# Changing a minibinder against a Calditrichota glycosyltransferase

The binder covers a patch of helix, strand and loop on a glycosyltransferase family 1 protein from Calditrichota, where hydrophobic side chains mix with charged ones. All structures and binding effects here are computed, and none has been tested experimentally.

Target sequence: MRKFNIVLANSGSDKQNFHAQCFREVVMVLKFGLEDLGFEVVCGNGLQKKCTNLILGYHFLKGKKLPPGYDCIIYQLEELDENGSLPLAVIETLRSPGAIVWDFSEQNIDFLAERGIEAVCKPIGFHPKMLRIQHRKEKDVDVLFYGSRNDRRLKILKELHGKFKLKPLFGVYGDERDHWIERSKIVVSIYYYETKYFDDVRMSYLLNNKVFTIVENTPHKKYEDFVVYADYDKIVETCEFYLQDDLHRNQTTDKSFKEFSQYPESEFLRKALSVSHLSSVPV

Starting 88-residue binder: MTLAERKEEADIFTLGLEAWAKNKEAGLSEKERQKLRDFADQMREIRRTKRTEFKLFSAMDQILAYAYMEVGVSAKQLFAEGKKEAAK

Backbone model:
Amino acid sequence: MRKFNIVLANSGSDKQNFHAQCFREVVMVLKFGLEDLGFEVVCGNGLQKKCTNLILGYHFLKGKKLPPGYDCIIYQLEELDENGSLPLAVIETLRSPGAIVWDFSEQNIDFLAERGIEAVCKPIGFHPKMLRIQHRKEKDVDVLFYGSRNDRRLKILKELHGKFKLKPLFGVYGDERDHWIERSKIVVSIYYYETKYFDDVRMSYLLNNKVFTIVENTPHKKYEDFVVYADYDKIVETCEFYLQDDLHRNQTTDKSFKEFSQYPESEFLRKALSVSHLSSVPV
Amino acid sequence: MTLAERKEEADIFTLGLEAWAKNKEAGLSEKERQKLRDFADQMREIRRTKRTEFKLFSAMDQILAYAYMEVGVSAKQLFAEGKKEAAK
């Protein structure tokens, strides 16, 4: 049976390591999904021989190639956009000889293909062991936002602040973020950039945990039948609509959770592993 | 960026918050002016107590977001005003 070593890359930068905290939840769902398939999984501090190394946070390696002699899958988890904040020189790590590249986003896969990098689609799925949010019966926050601050997001957040009990969290991840989710009726997802795609990293955790979410609309929707989308200019009124009817909001959440549970992480992993063995090419 | 460099930015934002609270042309209510003074006090407190650059950065971001949401003044405006005050 194949053994996996999940490695969260670390550049030593405190800022980048703190931003990598969202990947720790991705590490956990990968581990649980691989174990469901019968694989042995460890979470090591570096590459290991005699296993398949599954690497998260590659961009912290700043474009450096991986050392030879290891079986590696690099899981690309960043939004890729020529106008974004990620220096595109970091994708050179994805060209490491012999490495397999996974990405959760078809938009990212197209972006990489235009630049000569092949990637296998591996979306982030459901797992029952990822149920970590203990929702309060009494919610004292109407709308929660968490993420990075910019003017585009602040415009909407200011409007929400004027109407509702808003909690904005900037640079807050992990257990502290989760405590606020437990207190909140709605989580709102607003894109940082005008180029908009479904954020599997954020959304898979929220869907897995029965969190009612309003997602800013995008031409690249996923799960259209059970995710609530709102155009940028309609986010505030959509929040108002769902705040006025607890029963409808809760029924919508229950449907979203049930539907997302039909996309188990183990099935996404099975498909990606199958395709990855068919793509072995020396480089 | 170092913690020391981030502390310098916090000092500039503090000056900007205080100057903006005194700005007669800004059209601010006394409640809004008091909020700006409170934010300046908060900026001083986090400058003194946060032990890493990132913890200070994160706490500064929270204050600046509330300044925008409650008073309407942007971080860019506050920093520009703080730079003017520091040059005096």

Each mutant is compared with the reference, the best design so far. Changes are always in the binder, and the target's residues are marked as such.

## Mutant 1

Please excuse the basic question, but what does Met69 to Pro do to predicted affinity?

Prediction: Reduces it. Met69, in helix 3, lies against target Leu157, Lys158 and His161. The mutant cannot be placed confidently, perhaps because proline both removes that reach and strains the helix.

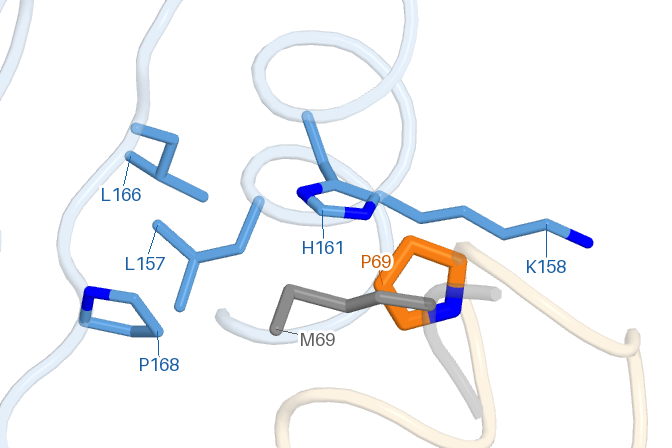
Met69 to Pro, overlaid on the reference pose near target Leu157, Lys158 and His161, with the old side chain gray, the new orange and target residues blue. Only one of the repeated predictions is pictured each time, with dashes for its possible hydrogen bonds; only those that persist from model to model count as bonds in the text.

## Mutant 2

Modeled gain, loss or no change from Ala65 to Gln with Tyr68 to Gly?

Prediction: Loss. In helix 3, Ala65 rests on target Phe170, and Tyr68 on target Leu154 and Lys158. No reliable binding mode emerges. Glutamine may crowd a tight spot, while glycine removes a whole ring.

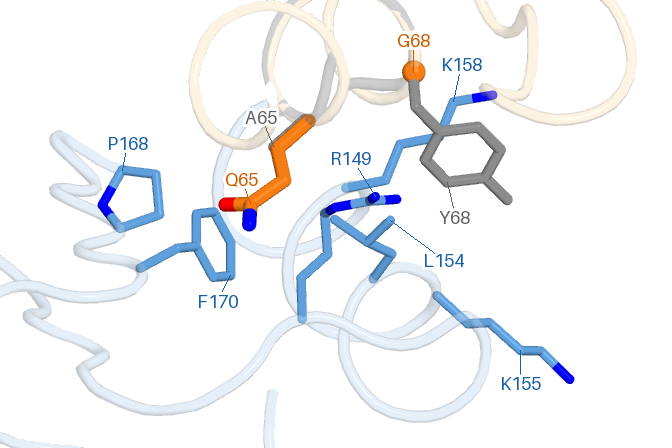
Ala65 to Gln and Tyr68 to Gly, overlaid on the reference pose near target Leu154, Lys158 and Phe170.

## Mutant 3

Is Gln62 to Met with Met69 to Gln expected to increase affinity?

Prediction: No; a decrease is expected, and the binder's placement becomes uncertain. Gln62, in helix 3, hydrogen-bonds to the backbone of target Pro168, which methionine's side chain cannot do. Glutamine at 69 may also be too polar for target Leu157.

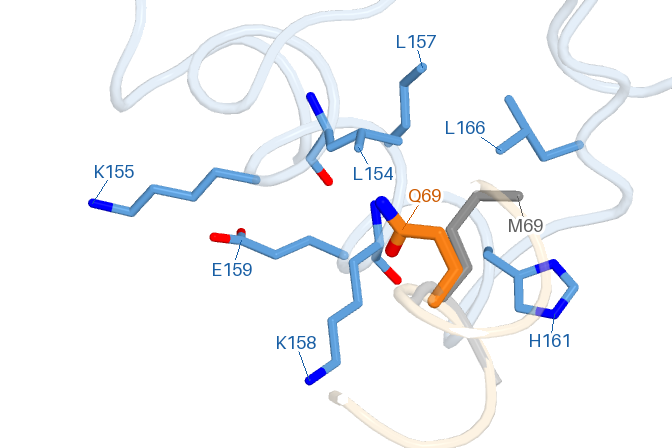
Met69 to Gln, overlaid on the reference pose near target Leu157, Lys158 and His161.

## Mutant 4

With Ala65 to Val and Tyr66 to Phe, would modeled binding get stronger?

Prediction: No, it would weaken, with no dependable placement. Tyr66, in helix 3, lies against target His161 and Pro168. Either its lost hydroxyl or valine's extra bulk beside target Phe170 could be responsible.

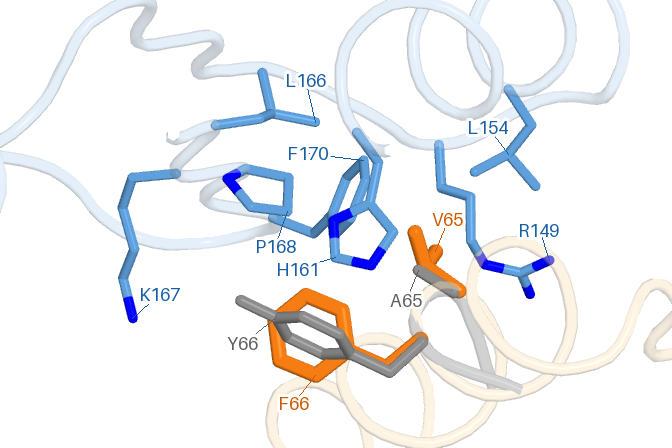
Ala65 to Val and Tyr66 to Phe, overlaid on the reference pose near target His161, Pro168 and Phe170.

## Mutant 5

Is predicted binding increased, decreased or unchanged by Met1 to Arg with Met69 to Arg?

Prediction: Decreased, and the modeled complex is unreliable. Met1, at the chain's start, has no steady target contact. Arginine at 69 would bring positive charge toward target Leu157 and Lys158. Like proline and glutamine, it may be a poor substitute for a long, nonpolar chain.

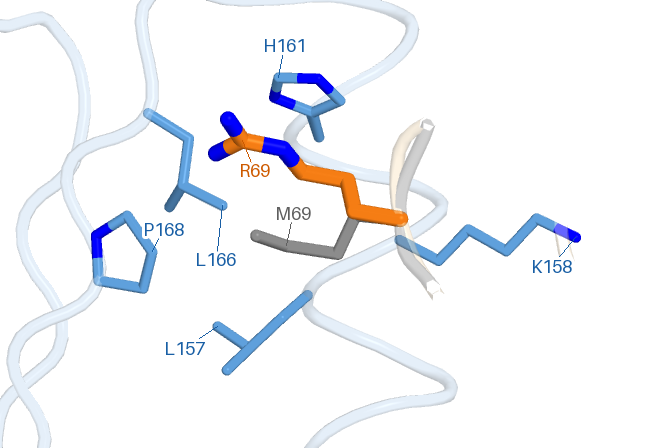
Met69 to Arg, overlaid on the reference pose near target Leu157, Lys158 and His161.

## Mutant 6

Is Lys76 to Glu a predicted gain, a loss or neutral for binding?

Prediction: Gain, and this mutant becomes the reference. The change reverses a charge in helix 4, but neither side chain touches the target consistently, so contacts do not explain the result.

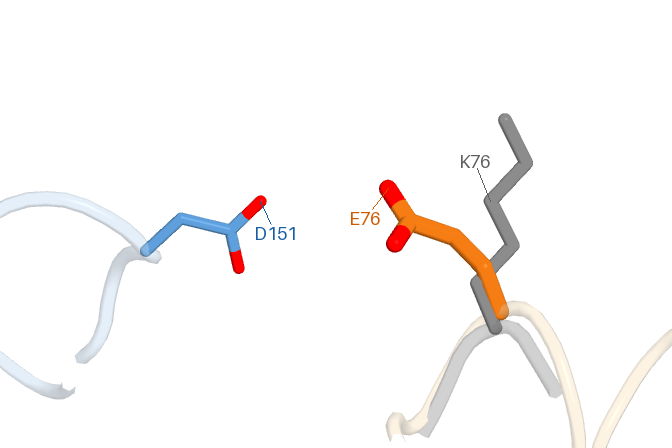
Lys76 to Glu, shown with target Asp151.

## Mutant 7

What do Phe54 to Ile and Leu78 to Ala do to predicted affinity?

Prediction: They raise it, and both carry forward. In helix 3, Phe54 touches target Phe18 and Gly171; isoleucine keeps only Phe18. Position 78, in helix 4, makes no lasting target contact either way. Binder Gln62 also loses a hydrogen bond to the backbone of target Phe170, so the contacts leave this gain unexplained.

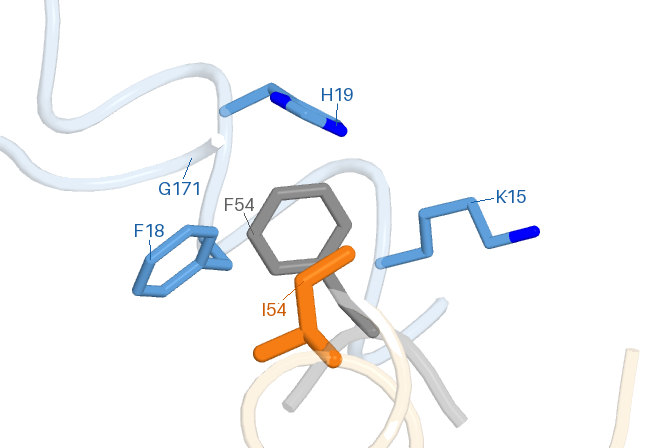
Phe54 to Ile, shown with target Phe18 and Gly171.

## Mutant 8

Modeled gain, loss or no change from Glu53 to Met with Ser58 to Asn?

Prediction: Loss. Both sit in helix 3, where position 53 has no steady partner. Ser58 hydrogen-bonds to the backbone of target Phe170, whereas the longer asparagine bonds to that of target Gly171. Binder Gln62 regains its bond to Phe170, but binder Asp61 stops packing against that residue. Serine may simply fit this spacing better.

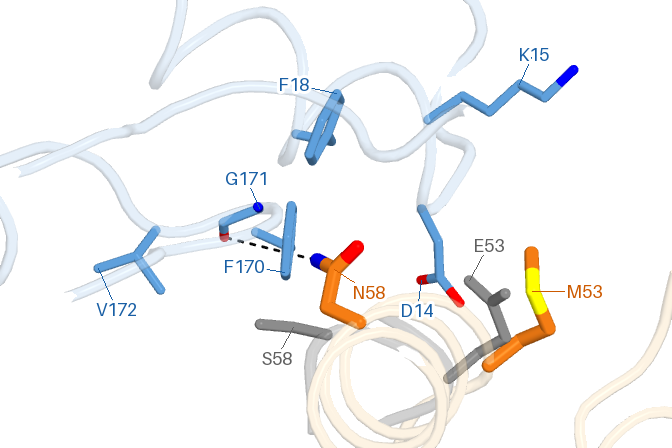
Glu53 to Met and Ser58 to Asn, shown with target Phe170 and Gly171.

## Mutant 9

Is Ile54 to Phe with Phe57 to Lys expected to increase affinity?

Prediction: Yes, a large increase is expected, making this the reference. The restored Phe54 meets target Phe18, as isoleucine did. Position 57, also in helix 3, has no steady target contact before or after. Elsewhere, binder Thr52 now touches target Asp14, and binder Leu64 touches target Arg149. The binder may sit more snugly, though neither change can be credited alone.

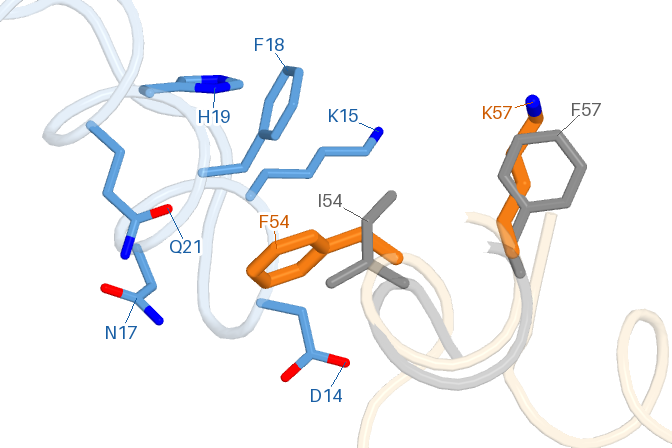
Ile54 to Phe and Phe57 to Lys, shown with target Asp14 and Phe18.

## Mutant 10

With Asp61 to Glu and Glu70 to Arg, would modeled binding get stronger?

Prediction: No, it would weaken greatly. Both positions are in helix 3. Glutamate at 61 preserves the salt bridge to target Arg149 and the packing on target Phe170, although binder Leu64 loses Arg149. Arginine at 70 still touches target His161 but lacks glutamate's hydrogen bond to it, a plausible cost.

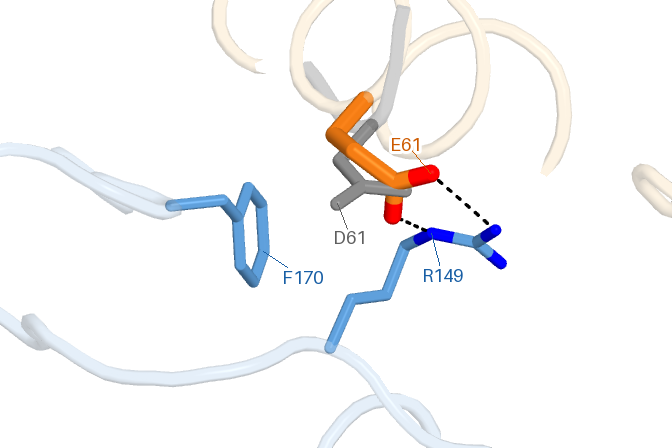
Asp61 to Glu, shown with target Arg149 and Phe170.

## Mutant 11

Is predicted binding increased, decreased or unchanged by Asp61 to Ala with Tyr66 to Asn?

Prediction: Sharply decreased, with no trustworthy placement. Alanine cannot form a salt bridge with target Arg149, and asparagine lacks the ring that covers target His161 and Pro168. Either loss may matter.

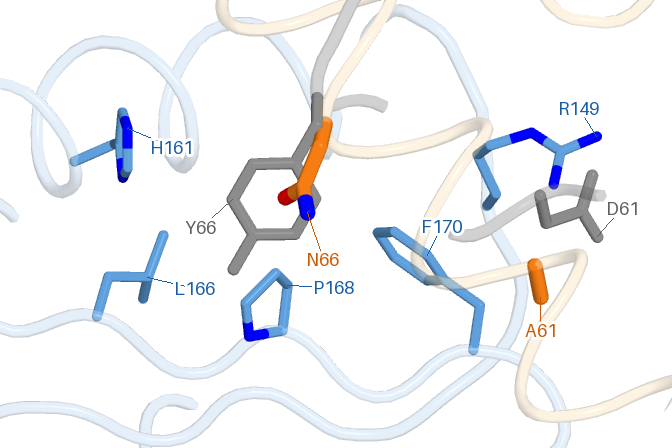
Asp61 to Ala and Tyr66 to Asn, shown with target Arg149, His161 and Pro168.

## Mutant 12

Is Asp61 to Val with Leu64 to Ile a predicted gain, a loss or neutral?

Prediction: A large loss, and the binder's position is again uncertain. Both original residues contact target Arg149 from helix 3. Valine removes the complementary charge, and both replacements branch close to the backbone, which helices tend to disfavor.

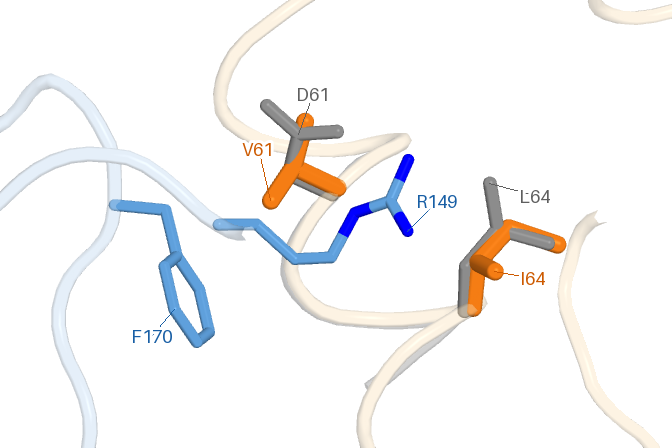
Asp61 to Val and Leu64 to Ile, overlaid on the reference pose near target Arg149 and Phe170.

## Mutant 13

What do Glu70 to Lys and Gly72 to Ala do to predicted affinity?

Prediction: They reduce it greatly. Lysine, like arginine, touches target His161 without the hydrogen bond, suggesting that an acid suits this spot. Loop position 72 only grazes target Lys158 either way. Binder Tyr66 also loses target His161, and binder Met69 loses a contact with target Leu166.

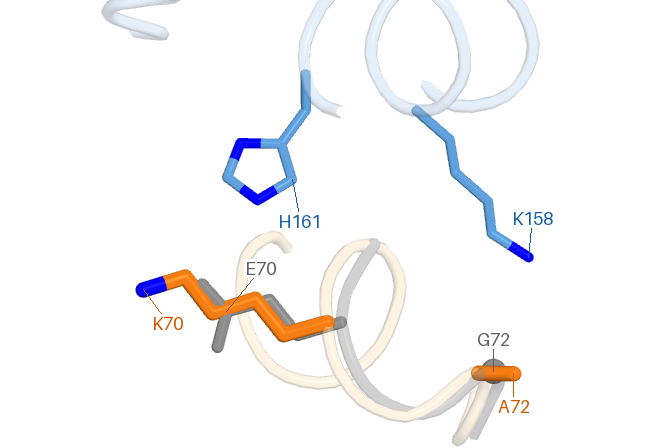
Glu70 to Lys and Gly72 to Ala, shown with target Lys158 and His161.

## Mutant 14

Modeled gain, loss or no change from Leu64 to Met with Tyr66 to Pro?

Prediction: A large loss. Position 64 lets go of target Arg149, and position 66 of target His161 and Pro168. Proline probably distorts helix 3. Binder Glu70 loses its hydrogen bond, and binder Lys57 approaches the like-charged Arg149. A regained bond from binder Gln62 to the backbone of target Phe170 does not compensate.

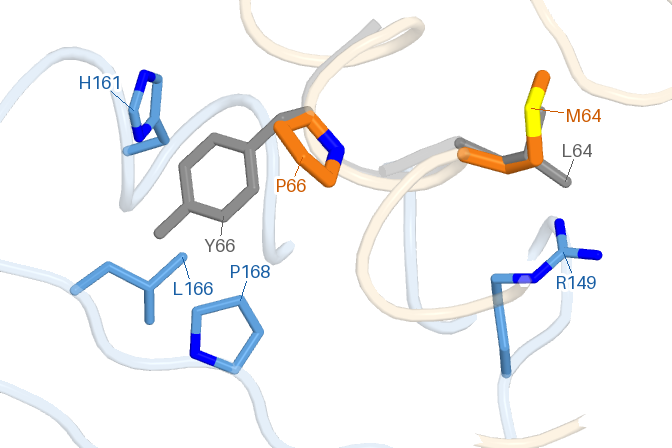
Leu64 to Met and Tyr66 to Pro, shown with target Arg149, His161 and Pro168.

## Mutant 15

Is Gln62 to Ile expected to increase affinity?

Prediction: No; a decrease is expected. Isoleucine only brushes target Pro168 and Phe170, losing glutamine's hydrogen bond to the Pro168 backbone. Binder Thr52 also loses target Asp14. Together with the methionine variant, this suggests that position 62 needs a polar group.

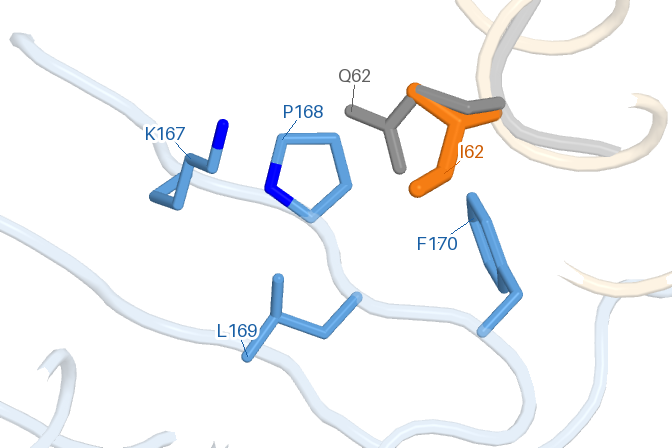
Gln62 to Ile, shown with target Pro168 and Phe170.

## What does this target want from a binder?

The best design is mutant 9, confidently modeled and predicted to bind far better than the start. It carries Phe57 to Lys, Lys76 to Glu and Leu78 to Ala.

Final sequence: MTLAERKEEADIFTLGLEAWAKNKEAGLSEKERQKLRDFADQMREIRRTKRTEFKLKSAMDQILAYAYMEVGVSAEQAFAEGKKEAAK

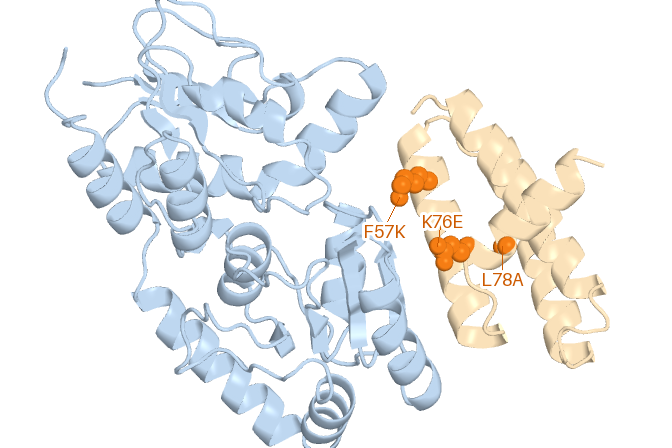
The final complex, with the target pale blue, the binder pale orange and side chains that differ from the start as orange spheres.

The predictions favor keeping the contact face of helix 3 intact. Its polar positions suit acids at 61 and 70, facing target Arg149 and His161, and hydrogen-bonding Ser58 and Gln62, facing the backbone of target Phe170 and Pro168.

For packing, they favor a hydrophobic residue at 54 against target Phe18, leucine at 64 beside target Arg149, and small alanine at 65 against target Phe170. Tyrosines at 66 and 68 and methionine at 69 cover the target's surface around Leu154, Leu157, Lys158, His161 and Pro168.

The predictions discourage proline in helix 3, uncharged residues at 61, nonpolar ones at 62, polar ones at 69 and positive charge at 70. Most of these preferences are inferred from paired changes. The retained changes all lie outside the main contact face, and Glu76 ends up near the like-charged target Asp151, so their apparent benefit may be indirect.